# Side-chain replacements in a minibinder against a Kaistia activator of HSP90 ATPase

The starting design was a helical minibinder of 93 residues, lying with its first two helices across the strands and neighbouring loops of its target, an activator of HSP90 ATPase from Kaistia (possibly one domain of it). All structures and binding outcomes described here were computed, and none was measured in an experiment.

Target sequence: MKDLPSLTLKRQIKASPARIFKAWTDPAKLVHWFGPRETEEGSVVAETDLRVGGAYNIRFRSSDGREHGASGVYQEVVPDEKLVFTWTWLEMPEMPTLMTITLRGEEGGTMLTLTHALLADEATVASHRDGWEGAIDKLERFVTRGAKK

Starting design: SERIFKKFKEDFLKAVKKSKDIEEQLLRFLVFADVMNPKEEYSREFVVDVLKELIKKDKEVVKKNYKEIVETFKKKGYLEDEKIKKAVEEILK

Predicted starting complex, target first:
């Protein structure tokens, strides 16, 4: 049986696993960093029920005015270490995908690994990689901003 | 929580019913079955309902992948559920 395409991104971030985990899971934090580079500032709305079987919903607006949203269900929650959750774009309800975030503590920071699996094709992989790279850049800036202070 | 999981299952079933590529949907299904916890009733309901729909849509694709389906279900413990076991037996009929 053939495998569906996936992407994996790794980033070393100078922030604790707990700080990064909170940024991914707390709606009050998500609204400050989430989204691709072109996300309109202040447009992010998030809700999370952080438990196995709990749901999340996140919506945002692109700078061109288009609205986007994703929702899903948490499948695995290991505090400060791992999240596994389904990911379905509201624009594409027929294509459920799977997200995995792992955080490995290291001296001076955290190695974040993001995997987005069950993507439709390599063009989708490329576009999602670009979007997540931009989002992870914003996450890194968000979680490290207070570290120098 | 129960409403949101029911919506996820309903959206997945809708995707299977409208799909022209049942092998792709079977691949998605197996990944979700593998990450879900079979001790949760909603996981077992998802597995049985989606498997039955996949069989209905394209039994030959499901039969072609029988070994991987059984390996996943055995590893996770799904075959202890009688409804799931019966649906798996239907694959080969």

On binder helix 1, I4 rested against target A55, F8 against T86 and P96, and F12 against P96. On helix 2, R28 hydrogen-bonded to the target backbone, while V31, F32 and V35 covered a patch including target Q75, T86, L98 and L118. The beginning of helix 2 and part of helix 4 met the target's N-terminus.

Every replacement below was in the binder. Each design was made from and compared with the template, meaning the best design up to that point.

## F8N/F12I

Both phenylalanines touched target P96, and F8 also touched T86. Replacing them with asparagine and isoleucine was predicted to impair binding. The binder could not be placed reliably, so the loss of nonpolar cover over the proline is only a possible explanation.

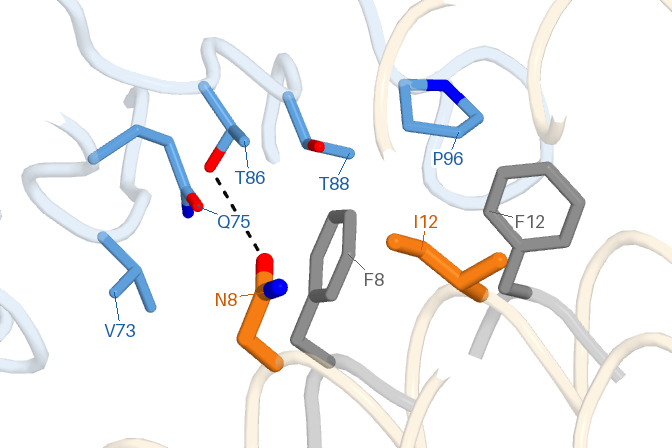
F8N/F12I near target T86, T88 and P96, with old side chains in gray, new ones in orange and target residues in blue. These views use one predicted model apiece and draw its polar contacts as dashes; the discussion ignores those that don't recur across predictions.

## I4A/R28T

I4 lay against target A55, while R28 touched target L4 and hydrogen-bonded to the backbone of P96 and L118. Predicted affinity fell when both were shortened. No dependable pose emerged, but alanine offers less surface than isoleucine, and threonine probably could not span the distance that arginine did.

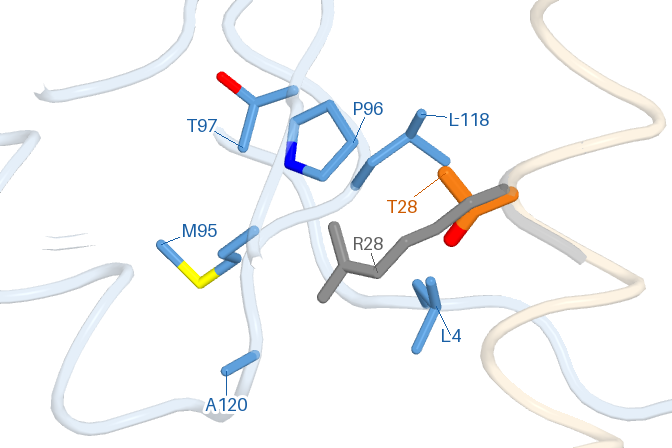
R28T laid onto the template's pose, beside target L4, P96 and L118.

## R28N

Here R28, with its hydrogen bonds to target P96 and L118, was replaced alone. The modelled interface deteriorated, and the binder's position became uncertain. Asparagine can also donate hydrogen bonds, which suggests that arginine's length or charged tip mattered beyond polarity alone.

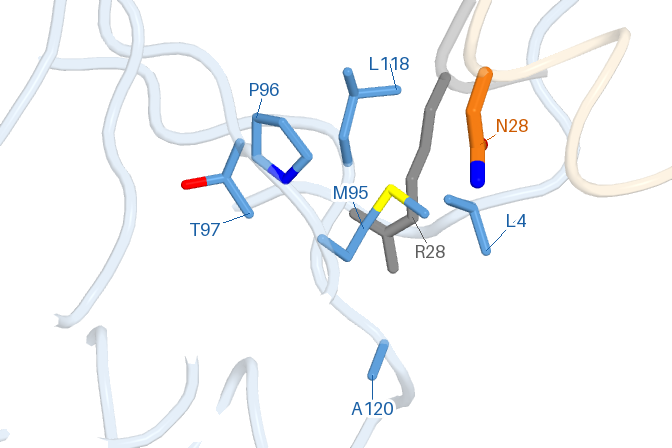
R28N with target M95, P96, T97 and L118.

## R28F/E68M

This design put an aromatic ring in place of the backbone-binding R28, and methionine in place of E68, which touched target M1 from helix 4. The pair was predicted to impair binding, and no trustworthy arrangement was found. A phenylalanine side chain cannot supply arginine's hydrogen bonds, although E68M may have contributed too.

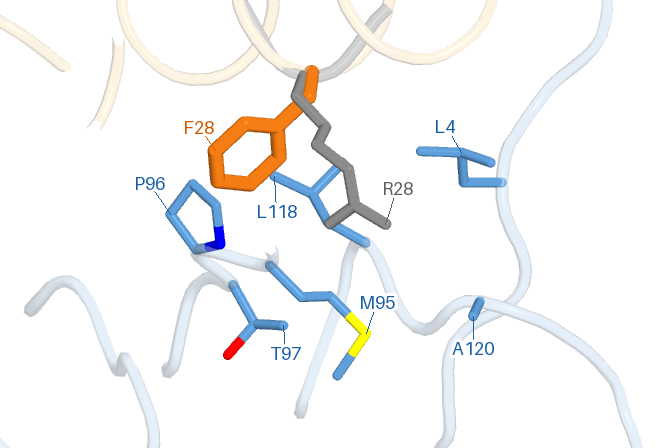
R28F superimposed on the template's pose, near target P96 and L118.

## F8M/V35A

F8 contacted target T86 and P96, and V35 contacted target Q75 and L98. With methionine and alanine there, predicted affinity rose, and this design became the template.

The binder shifted. M8 lay along target S71, G72 and V73, and A35 sat against V73 and Q75. Binder R3 gained a salt bridge to target E47 and I4 reached E47 and Y56, while some contacts with the target's N-terminus disappeared. A flexible chain and a smaller one may together have let the helices settle more snugly on the strands.

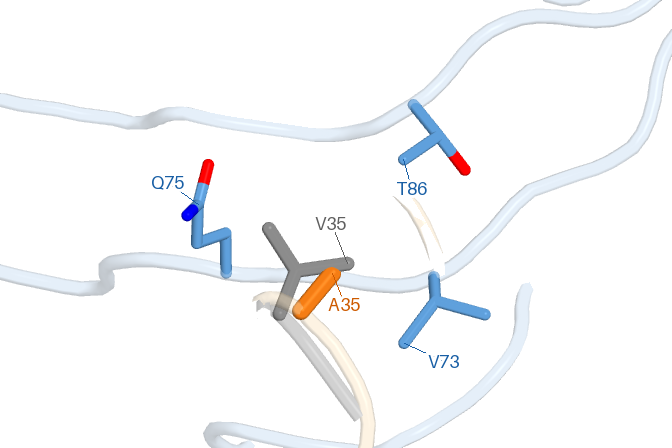
V35A beside target V73, Q75 and T86, with the old binder laid onto the new pose.

## F12Y/R28M

In the new template, F12 still touched target P96, and R28 lay against target M95 and P96 with its backbone hydrogen bonds intact. These replacements made predicted affinity fall sharply and left the pose unresolved. Methionine keeps much of arginine's length without its hydrogen-bond donors, a plausible cause, though the added tyrosine hydroxyl was not tested separately.

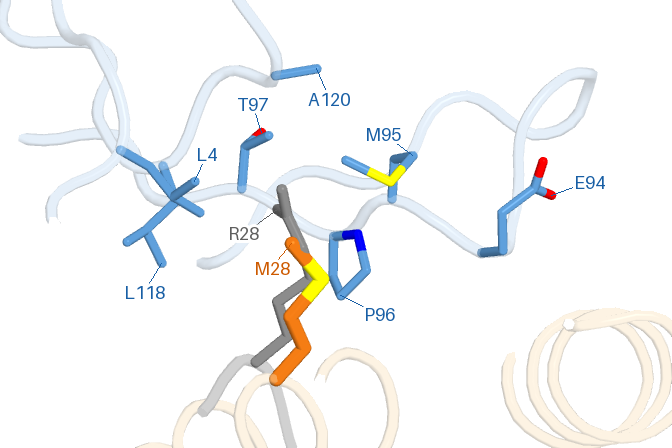
R28M among target M95, P96 and L118.

## R28W/V31Y

R28 held the backbone of target P96 and L118, and V31, a helical turn away, touched target L98 and L118. The modelled interface deteriorated greatly with aromatic residues at both positions. New contacts could not be assigned reliably, but the rings may have crowded the site as well as removing the arginine's bonds.

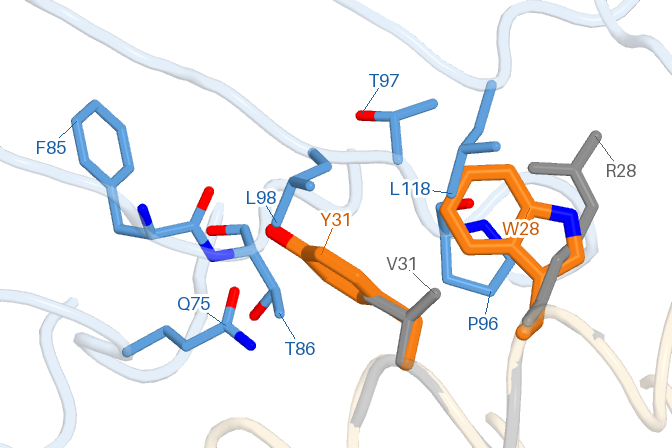
R28W/V31Y laid onto the template's pose, with target P96, L98 and L118.

## A35S

A35 sat against target V73 and Q75. Serine left predicted affinity about the same, and the template kept alanine. S35 retained both contacts and hydrogen-bonded to target Q75, but binder D34 lost its own bond to that residue. One hydrogen bond seems simply to have displaced another.

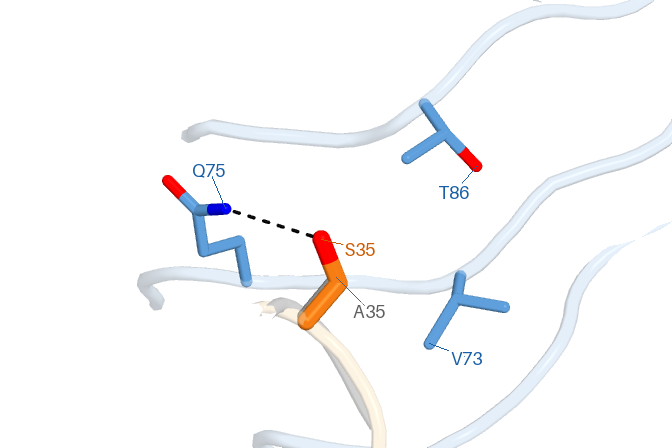
A35S next to target V73, Q75 and T86.

## Q25N/R28V

Both original residues hydrogen-bonded to the target backbone, Q25 at E94 and R28 at P96 and L118. Shortening them was predicted to impair binding severely. The binder had no well-defined placement, perhaps because asparagine fell short of the loop and valine's side chain had no donor to offer.

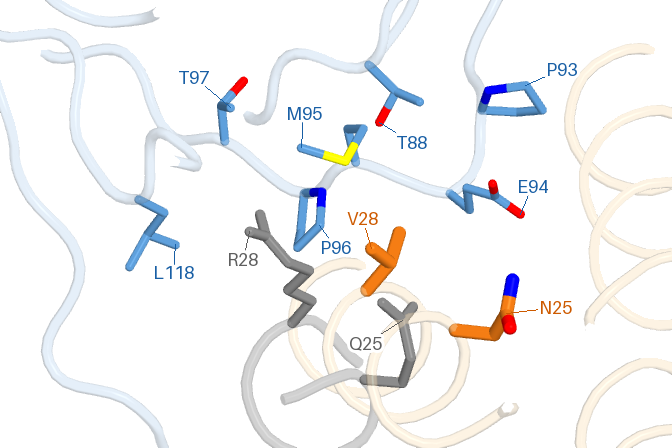
Q25N/R28V near target E94, M95, P96 and L118.

## M8H/E24D

M8 ran along target S71, G72 and V73, while E24 formed a salt bridge with target K2 and touched L4. Predicted affinity fell in this design. H8 only grazed the strands, D24 made no salt bridge, and binder I4 lost contact with target E47 and N57. Either the polar ring or the shorter acid could have been responsible.

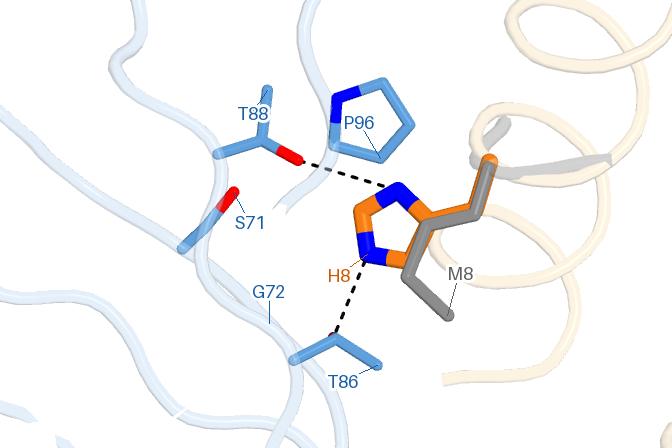
M8H near target S71, G72 and T86, with the old binder superimposed on the new pose.

## E40Y

E40, in a binder loop, formed a salt bridge with target R51. The modelled interface deteriorated with tyrosine there. Y40 touched target V52 instead, and binder I4 lost its contact with target E47. The new nonpolar contact apparently did not repay the loss of the charge pair.

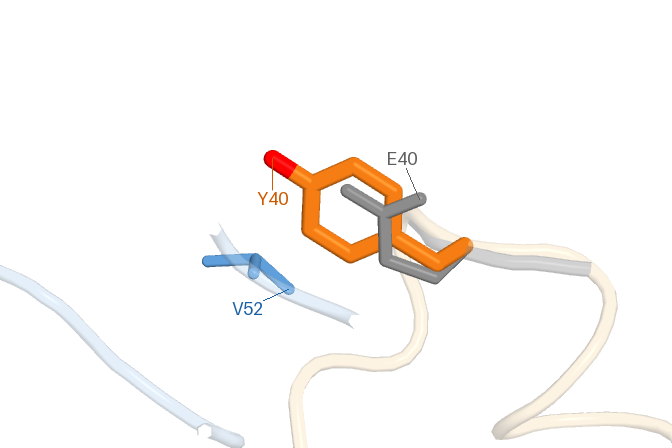
E40Y beside target V52, with the old binder laid onto the new pose.

## F32L

F32 rested on target T86 and P96. Leucine was predicted to improve binding greatly and joined M8 and A35 in the template.

L32 touched the same target residues, so its own contacts do not explain the gain. Elsewhere, binder S1 gained hydrogen bonds to target D49 and the backbone of A55, and binder Q25 came against target E94. The smaller hydrophobic side chain may have allowed the rest of the interface to seat better.

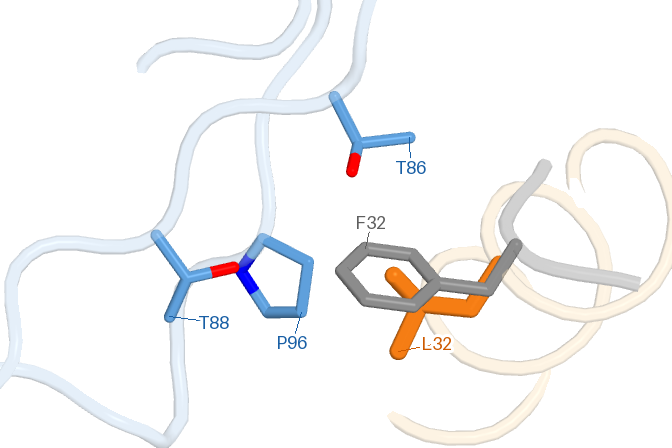
F32L with target T86, T88 and P96.

## F5G

F5 on helix 1 covered target A55 and V73. Removing its side chain made predicted affinity fall. G5 scarcely reached V73, and the binder moved: S1 traded target D49 and A55 for R51, G53 and G54, and R3 lost its salt bridge to target E47. Glycine probably left a gap and may also have loosened the helix.

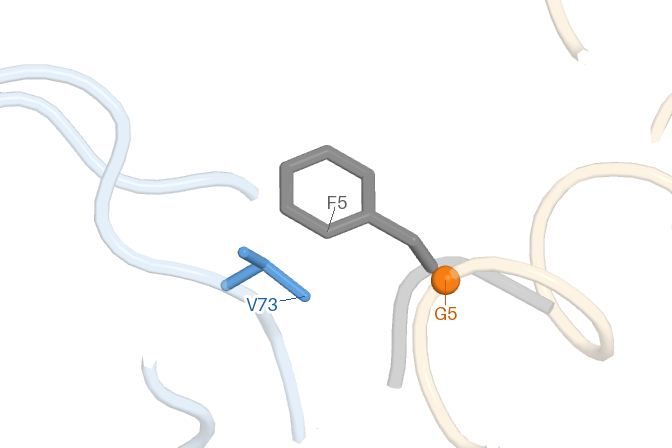
F5G near target V73, with the old binder overlaid on the new pose.

## F12N/E24Q

F12 contacted target P96, and E24 paired with target K2. With neutral amides at both positions, the modelled interface deteriorated markedly. N12 merely brushed target P93, and Q24 target M95. Binder D21 also lost its salt bridge to K2, and M8 left target S71 and G72. Lost hydrophobic cover and lost charge pairing may both have counted.

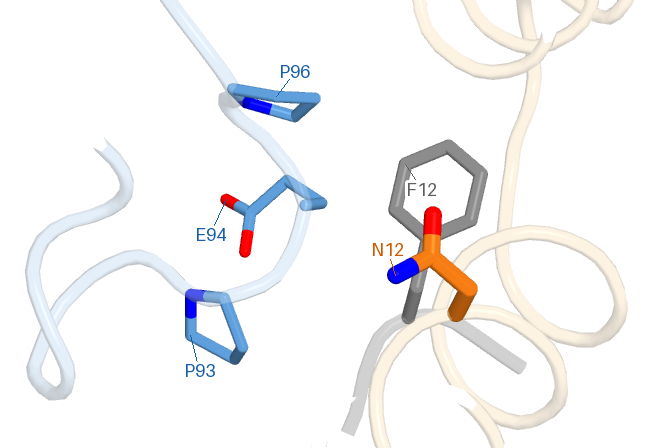
F12N beside target P93, E94 and P96.

## F5I/D34F

F5 lay on target A55 and V73, and D34 hydrogen-bonded to target Q75. Predicted affinity rose with this pair, and both replacements entered the template.

I5 kept the contacts of the phenylalanine, while F34 lay against Q75 in place of the hydrogen bond. Binder L27 gained contact with target L118, although binder Y42 lost a hydrogen bond to target R51. Position 5 thus seemed to need nonpolar bulk without needing a ring, but the gain cannot be assigned to either replacement alone.

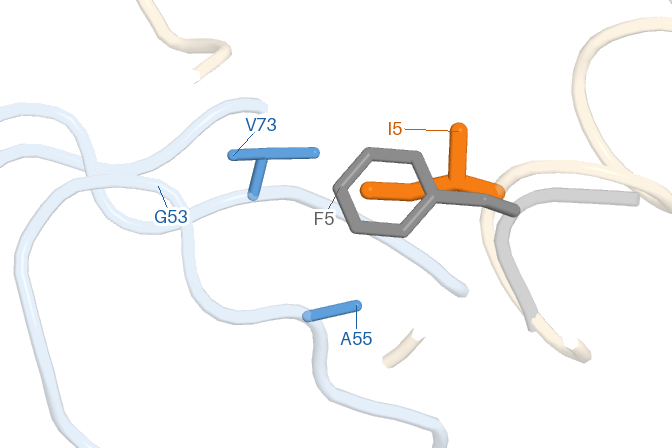
F5I with target G53, A55 and V73.

## M8Y/A15N

M8 contacted target S71, G72 and V73, and A15 sat against target P93 and E94. These replacements were predicted to impair binding strongly. Y8 hydrogen-bonded to S71 and the backbone of S71 and G72, but N15 retained only E94, and binder I4 lost target E47, Y56 and N57. The larger residues may have displaced helix 1, at a cost that outweighed the new bonds.

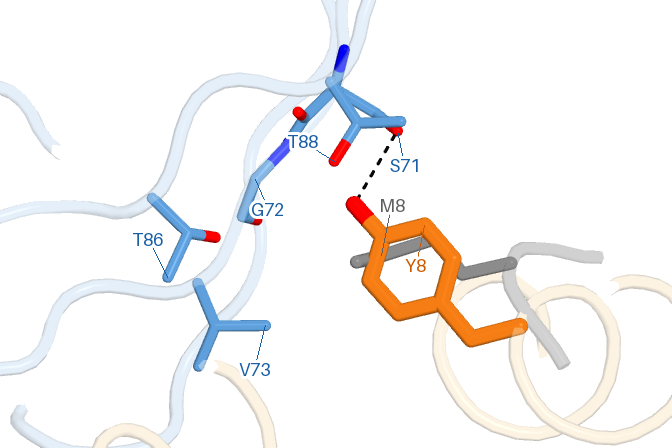
M8Y alongside target S71, G72 and V73.

## A35V

This design returned A35, which touched target V73 and Q75, to the starting valine. Predicted affinity fell steeply. V35 kept those contacts and added target T86, yet binder L27 lost target L118. The branched side chain probably propped helix 2 away from the surface, a reading consistent with the earlier tolerance of the smaller serine.

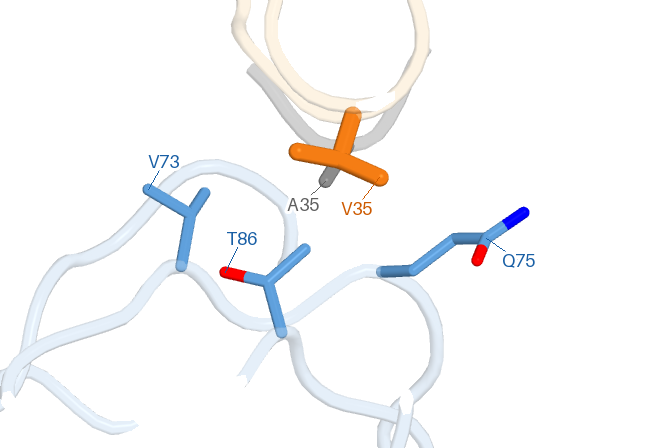
A35V among target V73, Q75 and T86.

## L27E/A35G

L27 touched target M1, K2 and L118, and A35 touched target V73 and Q75. The modelled interface deteriorated with glutamate and glycine. E27 kept M1 and hydrogen-bonded to the backbone of K2 but lost L118, while G35 made only faint contact with the strands. Both replacements removed nonpolar surface, so either may explain the result.

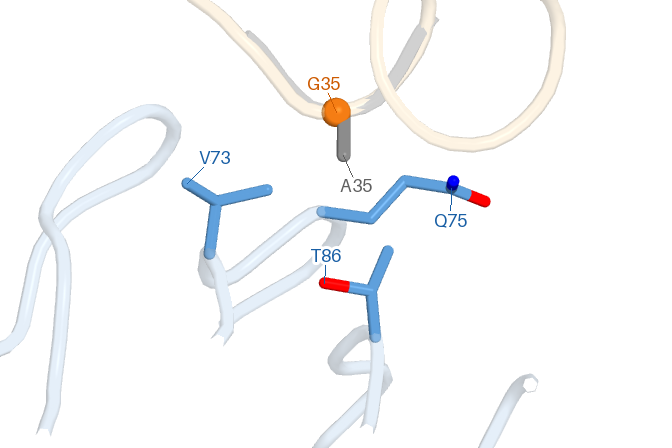
A35G near target V73, Q75 and T86.

## The final design

The best design came from the F5I/D34F step and carried F5I/F8M/F32L/D34F/V35A relative to the start. Its predicted affinity was far higher than that of the starting design, and its interface was modelled with confidence.

Final sequence: SERIIKKMKEDFLKAVKKSKDIEEQLLRFLVLAFAMNPKEEYSREFVVDVLKELIKKDKEVVKKNYKEIVETFKKKGYLEDEKIKKAVEEILK

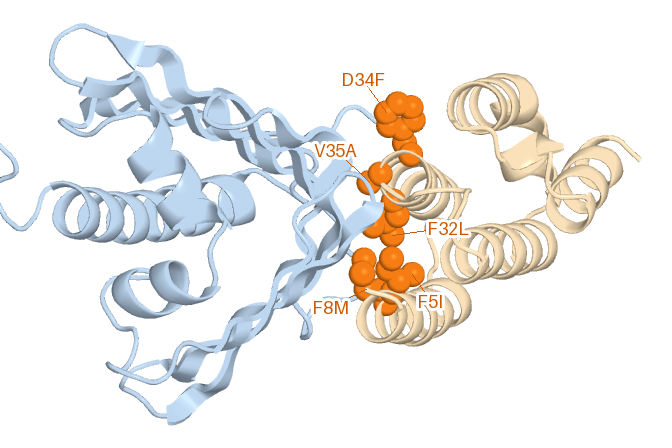
The final complex, with the target in pale blue, the binder in pale orange and the side chains that differ from the start as orange spheres.

## What this target wants from a binder

The predictions favored arginine at binder position 28, reaching the backbone of target P96 and L118. Every design that replaced it fared worse, although only R28N tested it alone. Across the strands and target P96, they favored a nonpolar binder face of I4, I5, M8, F12, V31 and L32, with leucine much preferred to phenylalanine at 32. Position 35 suited a small residue, alanine or serine, against target V73 and Q75, and phenylalanine was accommodated at 34.

Around this face, the favored design paired binder R3 with target E47, D21 and E24 with target K2, and E40 with target R51. The predictions argued against valine at 35, glycine at 5 and tyrosine at 40. Less directly, because these came in paired replacements, they also argued against polar residues at 8 and 12, even where new hydrogen bonds formed.